# Mutating an antibody Fv against an Imm33 domain protein

The target was an immunity protein Imm33 domain-containing protein from uncultured Capnocytophaga sp.

Target sequence: MTNSICEAFHSAYVPIEENAPVICIGSLSEAPIYGSKITDWDENGEEFSIWYLTFGEEVAEETPEEVLTVTELLQQRPILSDFLHLEADFCFIIEADGSYDVFKDS

Starting Fv, numbered sequentially along each chain: VH: QVKLVQSGAEVKKPGASVKVSCKASGYTIISSYTAWVRQAPGQGLEWIGEILPLLDIANYAQKFQGRATMTADTSTSTVYMELSSLRSEDTAVYYCARRRFDRRELDVWGQGTTVTVSS VL: DIQMTQSPSSLSASVGDRVTITCQASQDISKRLNWYQQKPGKAPKLLIYYASTLDSGVPSRFSGSGSGTDYTFTISSLQPEDIATYYCQQVDKRPYTFGGGTKVEIK

Predicted complex (target, then binder):
């Protein structure tokens, strides 16, 4: 399975669970939306990835990180459904007008 | 205000264990790494390990594997580090710090907990 | 483990002098390097992350640069309040090791 974002930016299509956690900073209504799929390793050396999303241009340093499920997130910001299937180390920005860019972090 | 407050100083004998607490306010500990760093008297900083409660992940430097145990109680916003089989060279100030997920910096530090191991 | 070699271990300089501290990693760390300031009896304080980005509220006389294995921390004009020990830390691969520290004193 694939979608237009994954095809356009040469990413494999990654299924994501409805209850998967997403780390969110800022108010979900704000724009732009910055997304980064960060790779890390657990204590057994097993790789995992997690989406880290920032909402808004200037987020104060003390702003708490919040955890949402994919389902909860997409209820608030359905545009994200096209982007969350990107593979690890991809990043995106979605502007208030719906324009976007996608790139792979080195 | 983001703040980390640690438990008070400890004096222990060799072979004992110590458990240091680190209470967070102003942010949610479940989605942040909490790192532990120690500093022996007159020495530099030494990374012990870190915990991410969200995924129940704890990583330890090899030197501390098997002796250090980190846990979190999200209901009290508190992280714990327990160090067992104490030796005199474990005498140090123990710091907890928030490690940011994306940028990996230690941006907020506790005040430190002095642990003294003496016979 | 990635070894961090920090130089010098100590230095003395006059107010207004330019101070340079270096850290060398045993392998490429892709700019995943932080700088901390520690004053006597206090916890460390973050100054710089990602090799060159100043933390909020950090005076502009502090700067960082570098890539690959070689990183530099600079105080452009040393002030009396800059008396401290400075540490680099790599955050590329666990364990996230620190350099040995540089004690900066005023002469």
């Amino acid at each position: 399975m694939t979608n237009s974002i994954c095809e356009a930016f040469h990413s494999a299509y990654v299924p994501i669970e409805e209850n998967a956690p997403v780390i969110c900073i800022g108010s979900l209504s704000e724009a732009p939306i910055y997304g980064s799929k960060i790779t890390d390793w657990d204590e057994n050396g097993e790789e995992f990835s997690i989406w880290y999303l920032t909402f808004g241009e200037e987020v104060a340093e003390e702003t708490p990180e919040e955890v949402l499920t994919v389902t909860e997130l997409l209820q608030q910001r359905p545009i994200l459904s096209d982007f969350l299937h990107l593979e690890a180390d991809f990043c995106f920005i979605i502007e208030a007008d719906g324009s976007y860019d996608v790139f792979k972090d080195s | 205000q983001v703040k980390l407050v640690q438990s008070g100083a400890e004096v222990k004998k060799p072979g004992a264990s110590v458990k240091v607490s680190c209470k967070a306010s102003g942010y949610t500990i479940i989605s942040s790494y909490t790192a532990w760093v120690r500093q022996a008297p007159g020495q530099g900083l030494e990374w012990i390990g870190e915990i991410l409660p969200l995924l129940d992940i704890a990583n330890y430097a090899q030197k501390f594997q098997g002796r250090a145990t980190m846990t979190a109680d999200t209901s009290t916003s508190t992280v714990y580090m327990e160090l067992s089989s104490l030796r005199s060279e474990d005498t140090a100030v123990y710091y907890c710090a928030r490690r940011r997920f994306d940028r990996r910096e230690l941006d907020v530090w506790g005040q430190g907990t002095t642990v003294t191991v003496s016979s | 483990d990635i070894q961090m070699t920090q130089s010098p271990s100590s230095l003395s300089a006059s107010v207004g002098d330019r101070v340079t501290i270096t850290c060398q990693a045993s392998q490429d760390i892709s700019k995943r390097l932080n700088w901390y300031q520690q004053k006597p009896g206090k916890a460390p304080k973050l100054l710089i992350y990602y090799a060159s980005t100043l933390d909020s509220g950090v005076p502009s006389r502090f700067s960082g640069s570098g890539s690959g294995t070689d990183y530099t921390f600079t105080i452009s004009s040393l002030q009396p309040e800059d008396i401290a020990t400075y540490y680099c830390q790599q955050v590329d691969k666990r364990p996230y090791t620190f350099g040995g520290g540089t004690k900066v004193e005023i002469k």

All structures and binding effects here were computed, and only experiments could confirm them.

## Step 1

Heavy-chain F101G removed a CDR-H3 ring that lay against target Ile23, Ile38, Ile50 and Tyr52, while light-chain R32V replaced a residue without a lasting contact. Predicted binding was far worse than that of the starting design, which remained the template. The variant could not be placed reliably, probably because glycine left that hydrophobic patch uncovered, although neither mutation was tested alone.

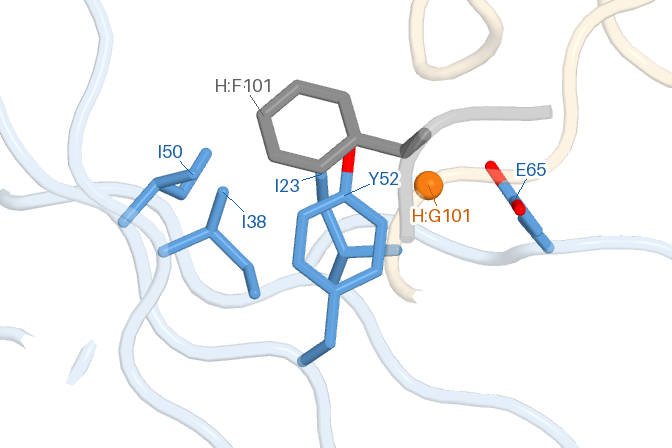
Heavy-chain F101G near target Ile23, Ile38, Ile50 and Tyr52, with the old side chain gray, the new residue orange and the target blue. These views use one predicted model apiece and draw its polar contacts as dashes; only those that persist from model to model count as bonds in the text.

## Step 2

Heavy-chain Y33N, D56N and I57K came together. Tyr33 had hydrogen-bonded to target Asp40, Asp56 had grazed target Glu43, and Ile57 had rested on target Asp42 and Phe48. The mutations were predicted to make a much looser binder, with no dependable binding arrangement. Asparagine may have been too short to reach Asp40, and lysine a poor cover for Phe48.

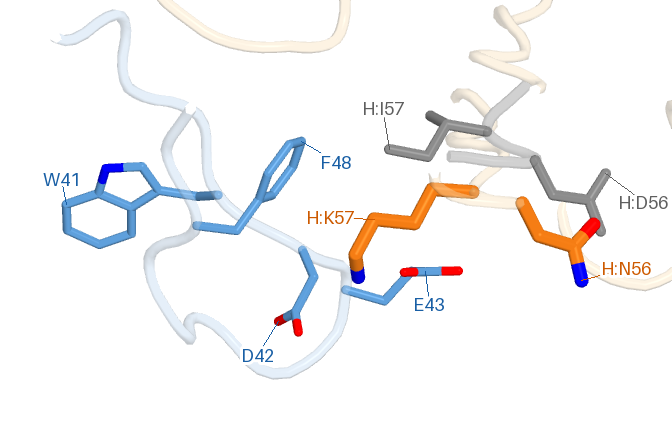
Heavy-chain I57K and D56N near target Asp42, Glu43 and Phe48.

## Step 3

Heavy-chain S31Q altered a serine that skimmed target Ile23, Glu65 and Val67, and heavy-chain L55R a leucine lying against target Phe48. Modelled association seemed to deteriorate sharply, and the Fv's position became uncertain. A charge forced against hydrophobic surface was one plausible cause, and crowding by glutamine another.

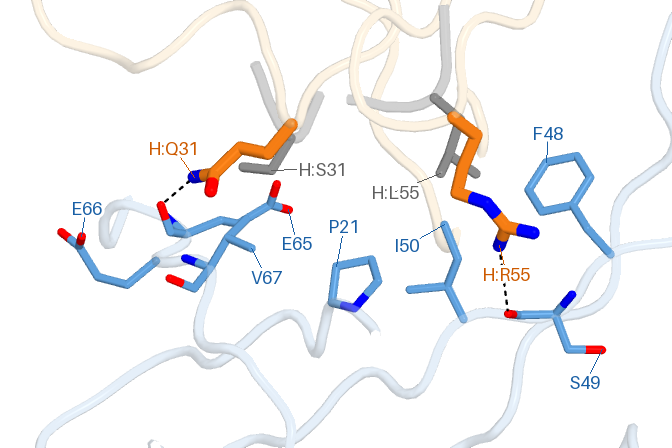
Heavy-chain S31Q and L55R near target Phe48, Ile50, Glu65 and Val67.

## Step 4

Heavy-chain D102E and D107Y accompanied light-chain S56N. Asp102 had touched target Ile38 and Tyr52, while Asp107 sat near the like-charged target Glu61, which Ser56 brushed. The set was predicted to be affinity-neutral and was not kept. Glu102 retained only the Ile38 contact, Tyr107 found no steady partner, and Asn56 still brushed Glu61. Removing the repulsion at position 107 apparently did not suffice in this combination.

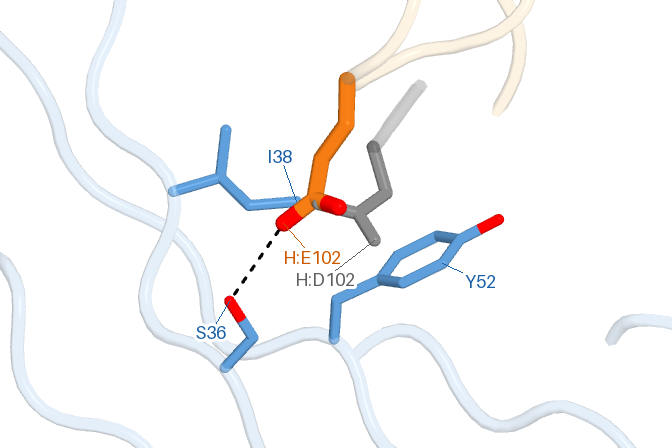
Heavy-chain D102E near target Ser36, Ile38 and Tyr52.

## Step 5

Heavy-chain Y33D replaced a hydrogen-bond partner of target Asp40, and heavy-chain L54W enlarged a leucine nestled among target Pro21, Ile23 and Val67. This variant was computed to bind far less tightly than the template, and no credible complex emerged. Aspartate may have repelled Asp40, and tryptophan may have been too bulky for the leucine's site.

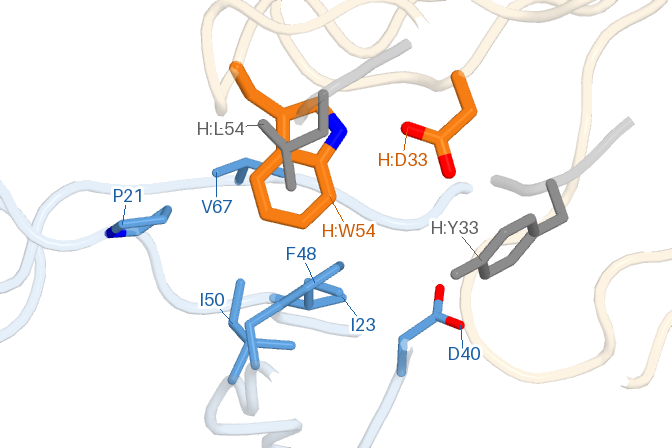
Heavy-chain L54W and Y33D near target Pro21, Ile23, Asp40 and Val67.

## Step 6

Heavy-chain R99H, D102W and R104I all fell in CDR-H3. Arg99 and Arg104 had lightly touched target Asp40 and Thr39, respectively, and Asp102 had met target Ile38 and Tyr52. Per the model, the mutations probably impaired recognition severely, leaving the binding mode unresolved. Losing two positive charges near an acidic surface could have hurt, as could the bulk of tryptophan.

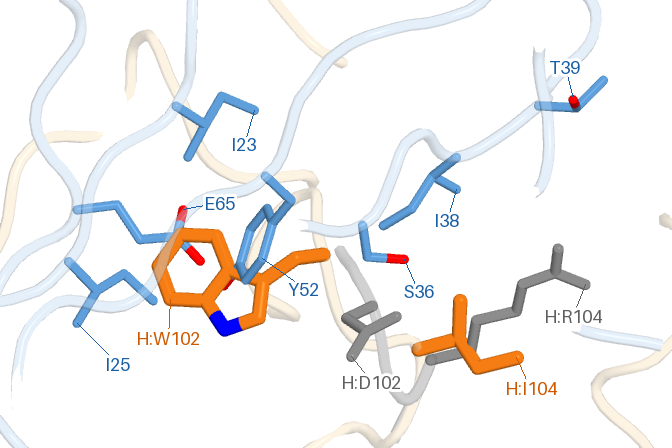
Heavy-chain D102W and R104I, overlaid on the template's pose, near target Ile38, Thr39 and Tyr52.

## Step 7

Heavy-chain I30S changed a residue in faint contact with target Val67, and heavy-chain N59V one resting on target Glu43. Predicted binding was far better than the template's, and this variant became the new template.

Ser30 made no steady contact, and Val59 stayed against Glu43. Heavy-chain Thr28 gained a hydrogen bond to target Glu66, while heavy-chain Ser31 and Tyr33 settled against target Val67 and Asp40, respectively. Some packing with target Pro21, Ile38 and Ile50 was lost. CDR-H1 may have seated better, but the contacts neither clearly explained the gain nor singled out one mutation.

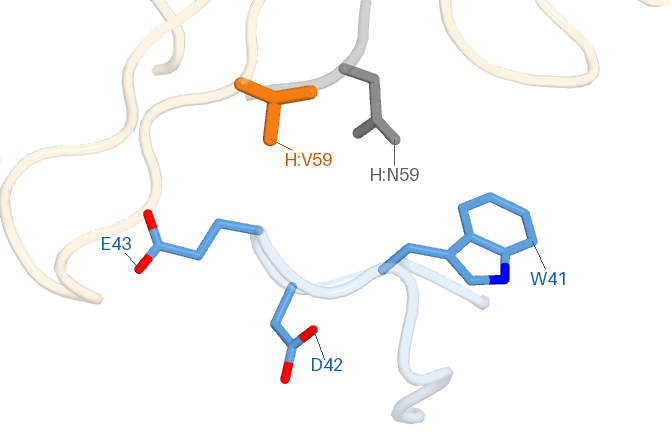
Heavy-chain N59V near target Trp41, Asp42 and Glu43.

## Step 8

Heavy-chain D102L was paired with light-chain R94Y. Asp102 had leaned on target Tyr52, while Arg94 formed a salt bridge with target Asp40 and a hydrogen bond to the backbone of target Trp41. The pair was expected to make a much looser binder, and no trustworthy placement was found. Tyrosine could not preserve the salt bridge, a likely cost, though leucine may also have contributed.

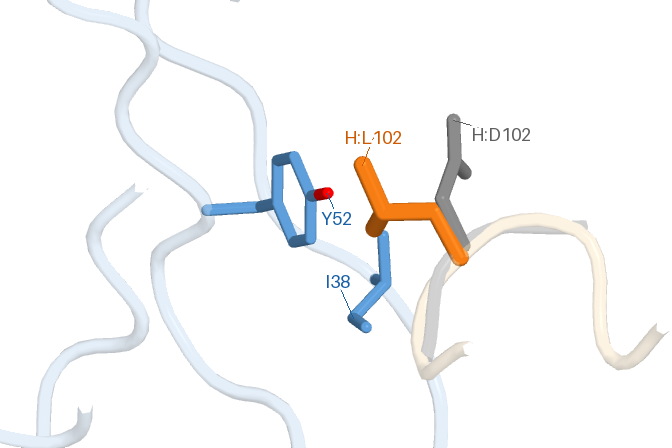
Heavy-chain D102L, overlaid on the template's pose, near target Ile38 and Tyr52.

## Step 9

Heavy-chain A58G and R98E joined light-chain R94S. Ala58 had grazed target Glu43, Arg98 had hydrogen-bonded to the backbone of target Glu62, and Arg94 had held target Asp40 and Trp41. Computed association seemed to deteriorate greatly.

Gly58 still grazed Glu43, but Glu98 and Ser94 had no lasting partners. The Fv shifted, with heavy-chain Ser31 moving from target Val67 to Ile23 and Glu65. Removing two arginines and adding an acid probably suited this negative surface poorly.

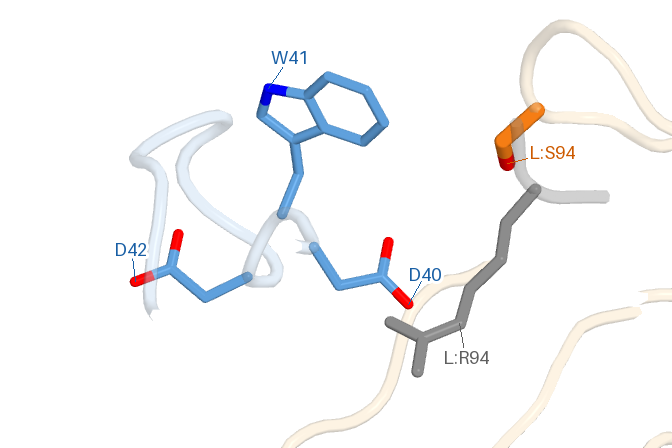
Light-chain R94S near target Asp40, Trp41 and Asp42.

## Step 10

The heavy chain received Y27R, I57S and R98G. Tyr27 had lain against target Pro64 and Ile57 against target Asp42 and Phe48, while Arg98 bonded to the backbone of target Glu62. The set was predicted to be strongly affinity-reducing, and the complex was poorly defined. Serine and glycine probably gave up useful contacts, and glycine may also have loosened the base of CDR-H3.

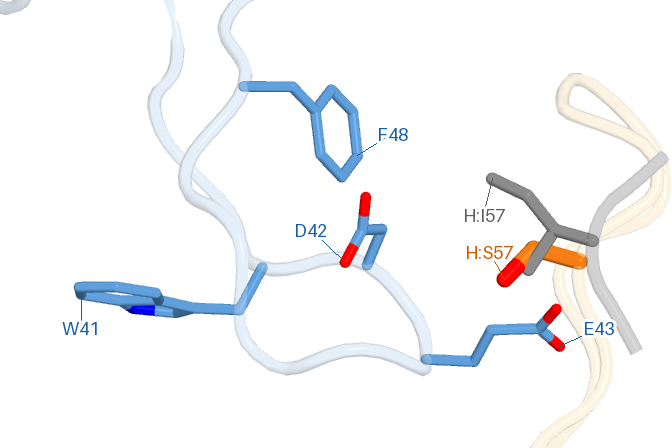
Heavy-chain I57S near target Asp42, Glu43 and Phe48.

## Step 11

Heavy-chain S31G and D107R came with the heavy-chain reversion V59N. Ser31 had touched target Val67, Val59 had touched target Glu43, and Asp107 had no steady contact. This variant was predicted to bind far more tightly than the template and replaced it.

Arg107 formed a salt bridge with target Glu61, Gly31 skimmed target Ile23, Glu65 and Val67, and Asn59 stayed against Glu43. Heavy-chain Ser32, Leu52 and Leu54 gained contacts with target Glu65, Phe48 and Pro21, respectively, although heavy-chain Thr28 lost its hydrogen bond. Charge reversal beside Glu61 was an appealing explanation, but it was not isolated.

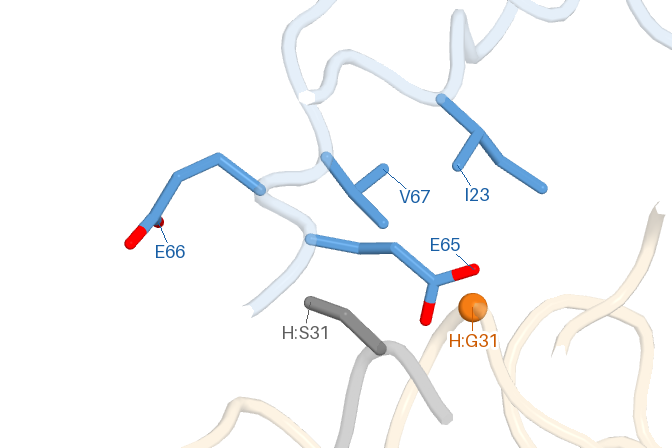
Heavy-chain S31G near target Ile23, Glu65 and Val67.

## Step 12

Heavy-chain Y27R, L54F and R107N were combined. Tyr27 had covered target Pro64, Leu54 had fitted among target Pro21, Ile23 and Val67, and Arg107 had paired with target Glu61. Per the model, these mutations probably impaired recognition.

Phe54 kept the leucine's contacts and added target Ile50, but Arg27 merely brushed target Glu66, and Asn107 scarcely reached Glu61. Losing the salt bridge and the Pro64 contact may have outweighed any extra packing.

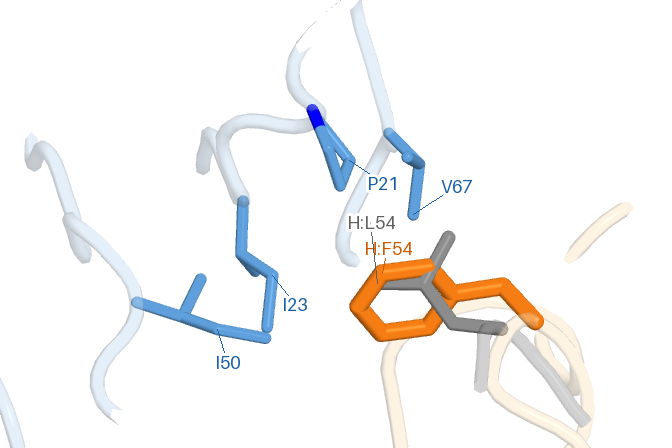
Heavy-chain L54F near target Pro21, Ile23, Ile50 and Val67.

## Step 13

Heavy-chain Y27I and N59R changed residues resting on target Pro64 and Glu43, respectively, and light-chain Y49R a framework residue grazing target Glu61. Predicted binding was on par with that of the template, which was retained.

All three replacements kept those contacts. Arg59 added a salt bridge to target Asp40 and a hydrogen bond to the backbone of target Trp41, while light-chain Arg94 lost its own bond to Trp41. The new arginine may largely have duplicated an existing role.

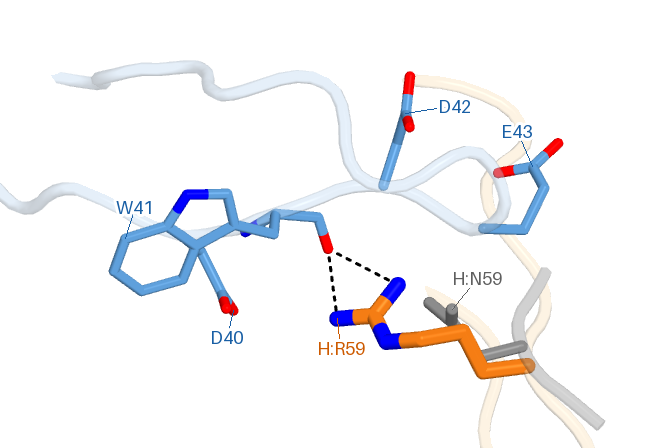
Heavy-chain N59R near target Asp40, Trp41 and Glu43.

## Step 14

The heavy chain received G31S, L54F and A58I. Gly31 had skimmed target Ile23, Glu65 and Val67, Leu54 had contacted target Pro21, Ile23 and Val67, and Ala58 had grazed target Glu43. The mutations were predicted to make a looser binder than the template.

Ser31 met target Glu66 and Val67 and hydrogen-bonded to the latter's backbone, while Ile58 remained peripheral. However, Phe54 missed Ile23, and heavy-chain Leu52 and Leu55 left target Phe48 and Ile50, respectively. New polar contacts apparently did not compensate for poorer hydrophobic packing.

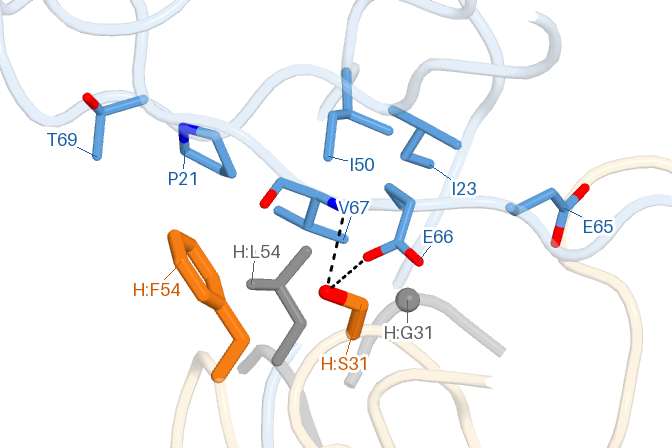
Heavy-chain L54F and G31S near target Pro21, Ile23, Glu66 and Val67.

## Step 15

Heavy-chain S32A removed a hydroxyl bonded to target Glu65, and heavy-chain L54Y replaced the leucine against target Pro21, Ile23 and Val67. The pair was computed to be strongly affinity-reducing.

Ala32 had no steady partner, and Tyr54 kept only Pro21. Salt bridges rearranged, and heavy-chain Leu55 and Phe101 lost contact with target Ile50 and Phe48, respectively. The larger, more polar ring may have disturbed neighboring packing, compounding the lost hydrogen bond.

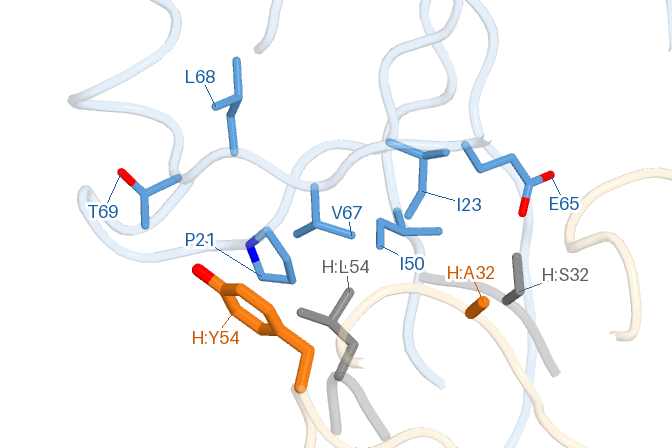
Heavy-chain L54Y and S32A near target Pro21, Ile23, Glu65 and Val67.

## Step 16

Heavy-chain T28D, L55Y and A58R came together. Thr28 and Ala58 had brushed target Glu65 and Glu43, respectively, and Leu55 had lain against target Phe48 and Ile50. Modelled association seemed to deteriorate sharply.

Tyr55 kept the leucine's partners and the Arg58 backbone bonded to Glu43, but Asp28 sat near the like-charged target Glu66. Heavy-chain Leu54 lost target Ile23, and heavy-chain Phe101 lost Phe48. Repulsion and crowding were both plausible causes.

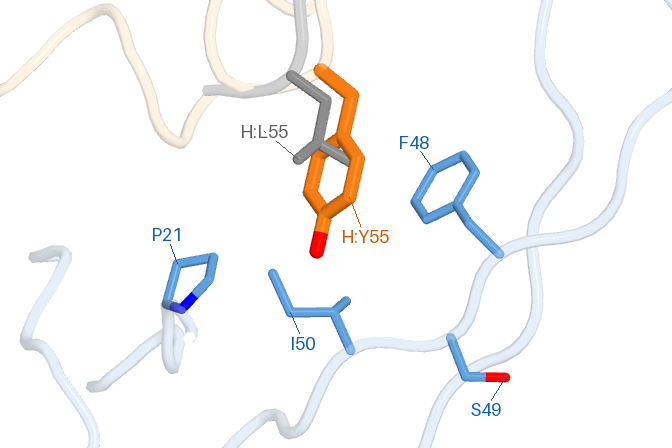
Heavy-chain L55Y near target Pro21, Phe48 and Ile50.

## Step 17

The heavy chain received G26Y, S32E and L52R. Gly26 had grazed target Pro64, Ser32 had hydrogen-bonded to target Glu65, and Leu52 had rested on target Phe48. This variant was predicted to bind far less tightly than the template, with no reliable orientation. Glutamate probably repelled Glu65, and arginine likely suited the hydrophobic surroundings of Phe48 poorly.

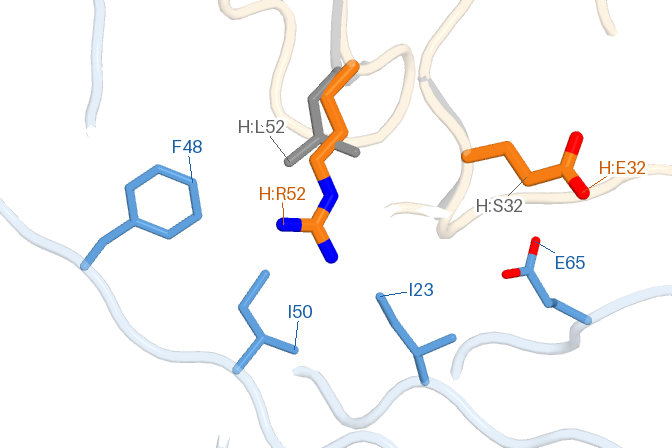
Heavy-chain L52R and S32E, overlaid on the template's pose, near target Phe48, Ile50 and Glu65.

## What the predictions favored

The best design was the template from step 11, carrying heavy-chain I30S, S31G and D107R. Its predicted binding was far better than the starting design's, and its interface was modelled with confidence.

Final sequence: VH: QVKLVQSGAEVKKPGASVKVSCKASGYTISGSYTAWVRQAPGQGLEWIGEILPLLDIANYAQKFQGRATMTADTSTSTVYMELSSLRSEDTAVYYCARRRFDRRELRVWGQGTTVTVSS VL: DIQMTQSPSSLSASVGDRVTITCQASQDISKRLNWYQQKPGKAPKLLIYYASTLDSGVPSRFSGSGSGTDYTFTISSLQPEDIATYYCQQVDKRPYTFGGGTKVEIK

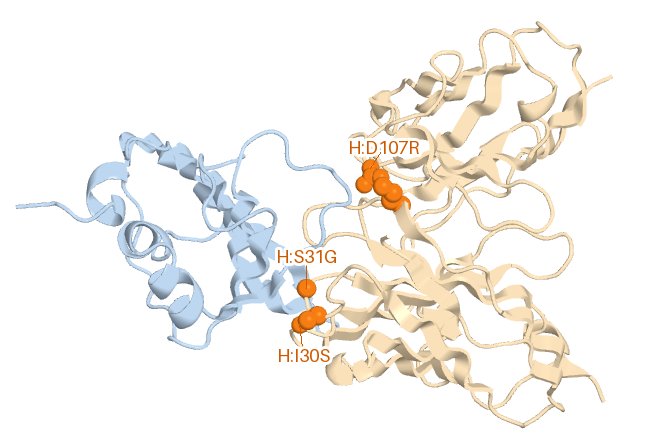
The final complex, with the target pale blue, the binder pale orange and side chains differing from the start as orange spheres.

Because mutations always came in groups, preferences at single positions remained inferences. The predictions favored hydrophobic cover for the target's strands, around Pro21, Ile23, Ile38, Phe48, Ile50, Tyr52 and Val67. Heavy-chain Phe101 supplied an aromatic ring, and heavy-chain Leu52, Leu54, Leu55 and Ile57 supplied aliphatic side chains. Either tyrosine or isoleucine at heavy-chain position 27 could cover target Pro64.

For the surrounding acids, the predictions favored positive charges and hydrogen-bond donors. Target Glu61 paired with heavy-chain Arg100, Arg103 and Arg107, target Glu65 with heavy-chain Arg98 and Ser32, and target Asp40 with light-chain Arg94 and heavy-chain Tyr33. Small residues at heavy-chain positions 30 and 31 accompanied the gains.

The predictions disfavored variants that stripped away Phe101 or the contacting arginines, put charges on the hydrophobic patch, or added acids at heavy-chain positions 28, 32 or 33. They also disfavored those with aromatic rings at heavy-chain positions 54 or 55, or with leucine or tryptophan in place of heavy-chain Asp102.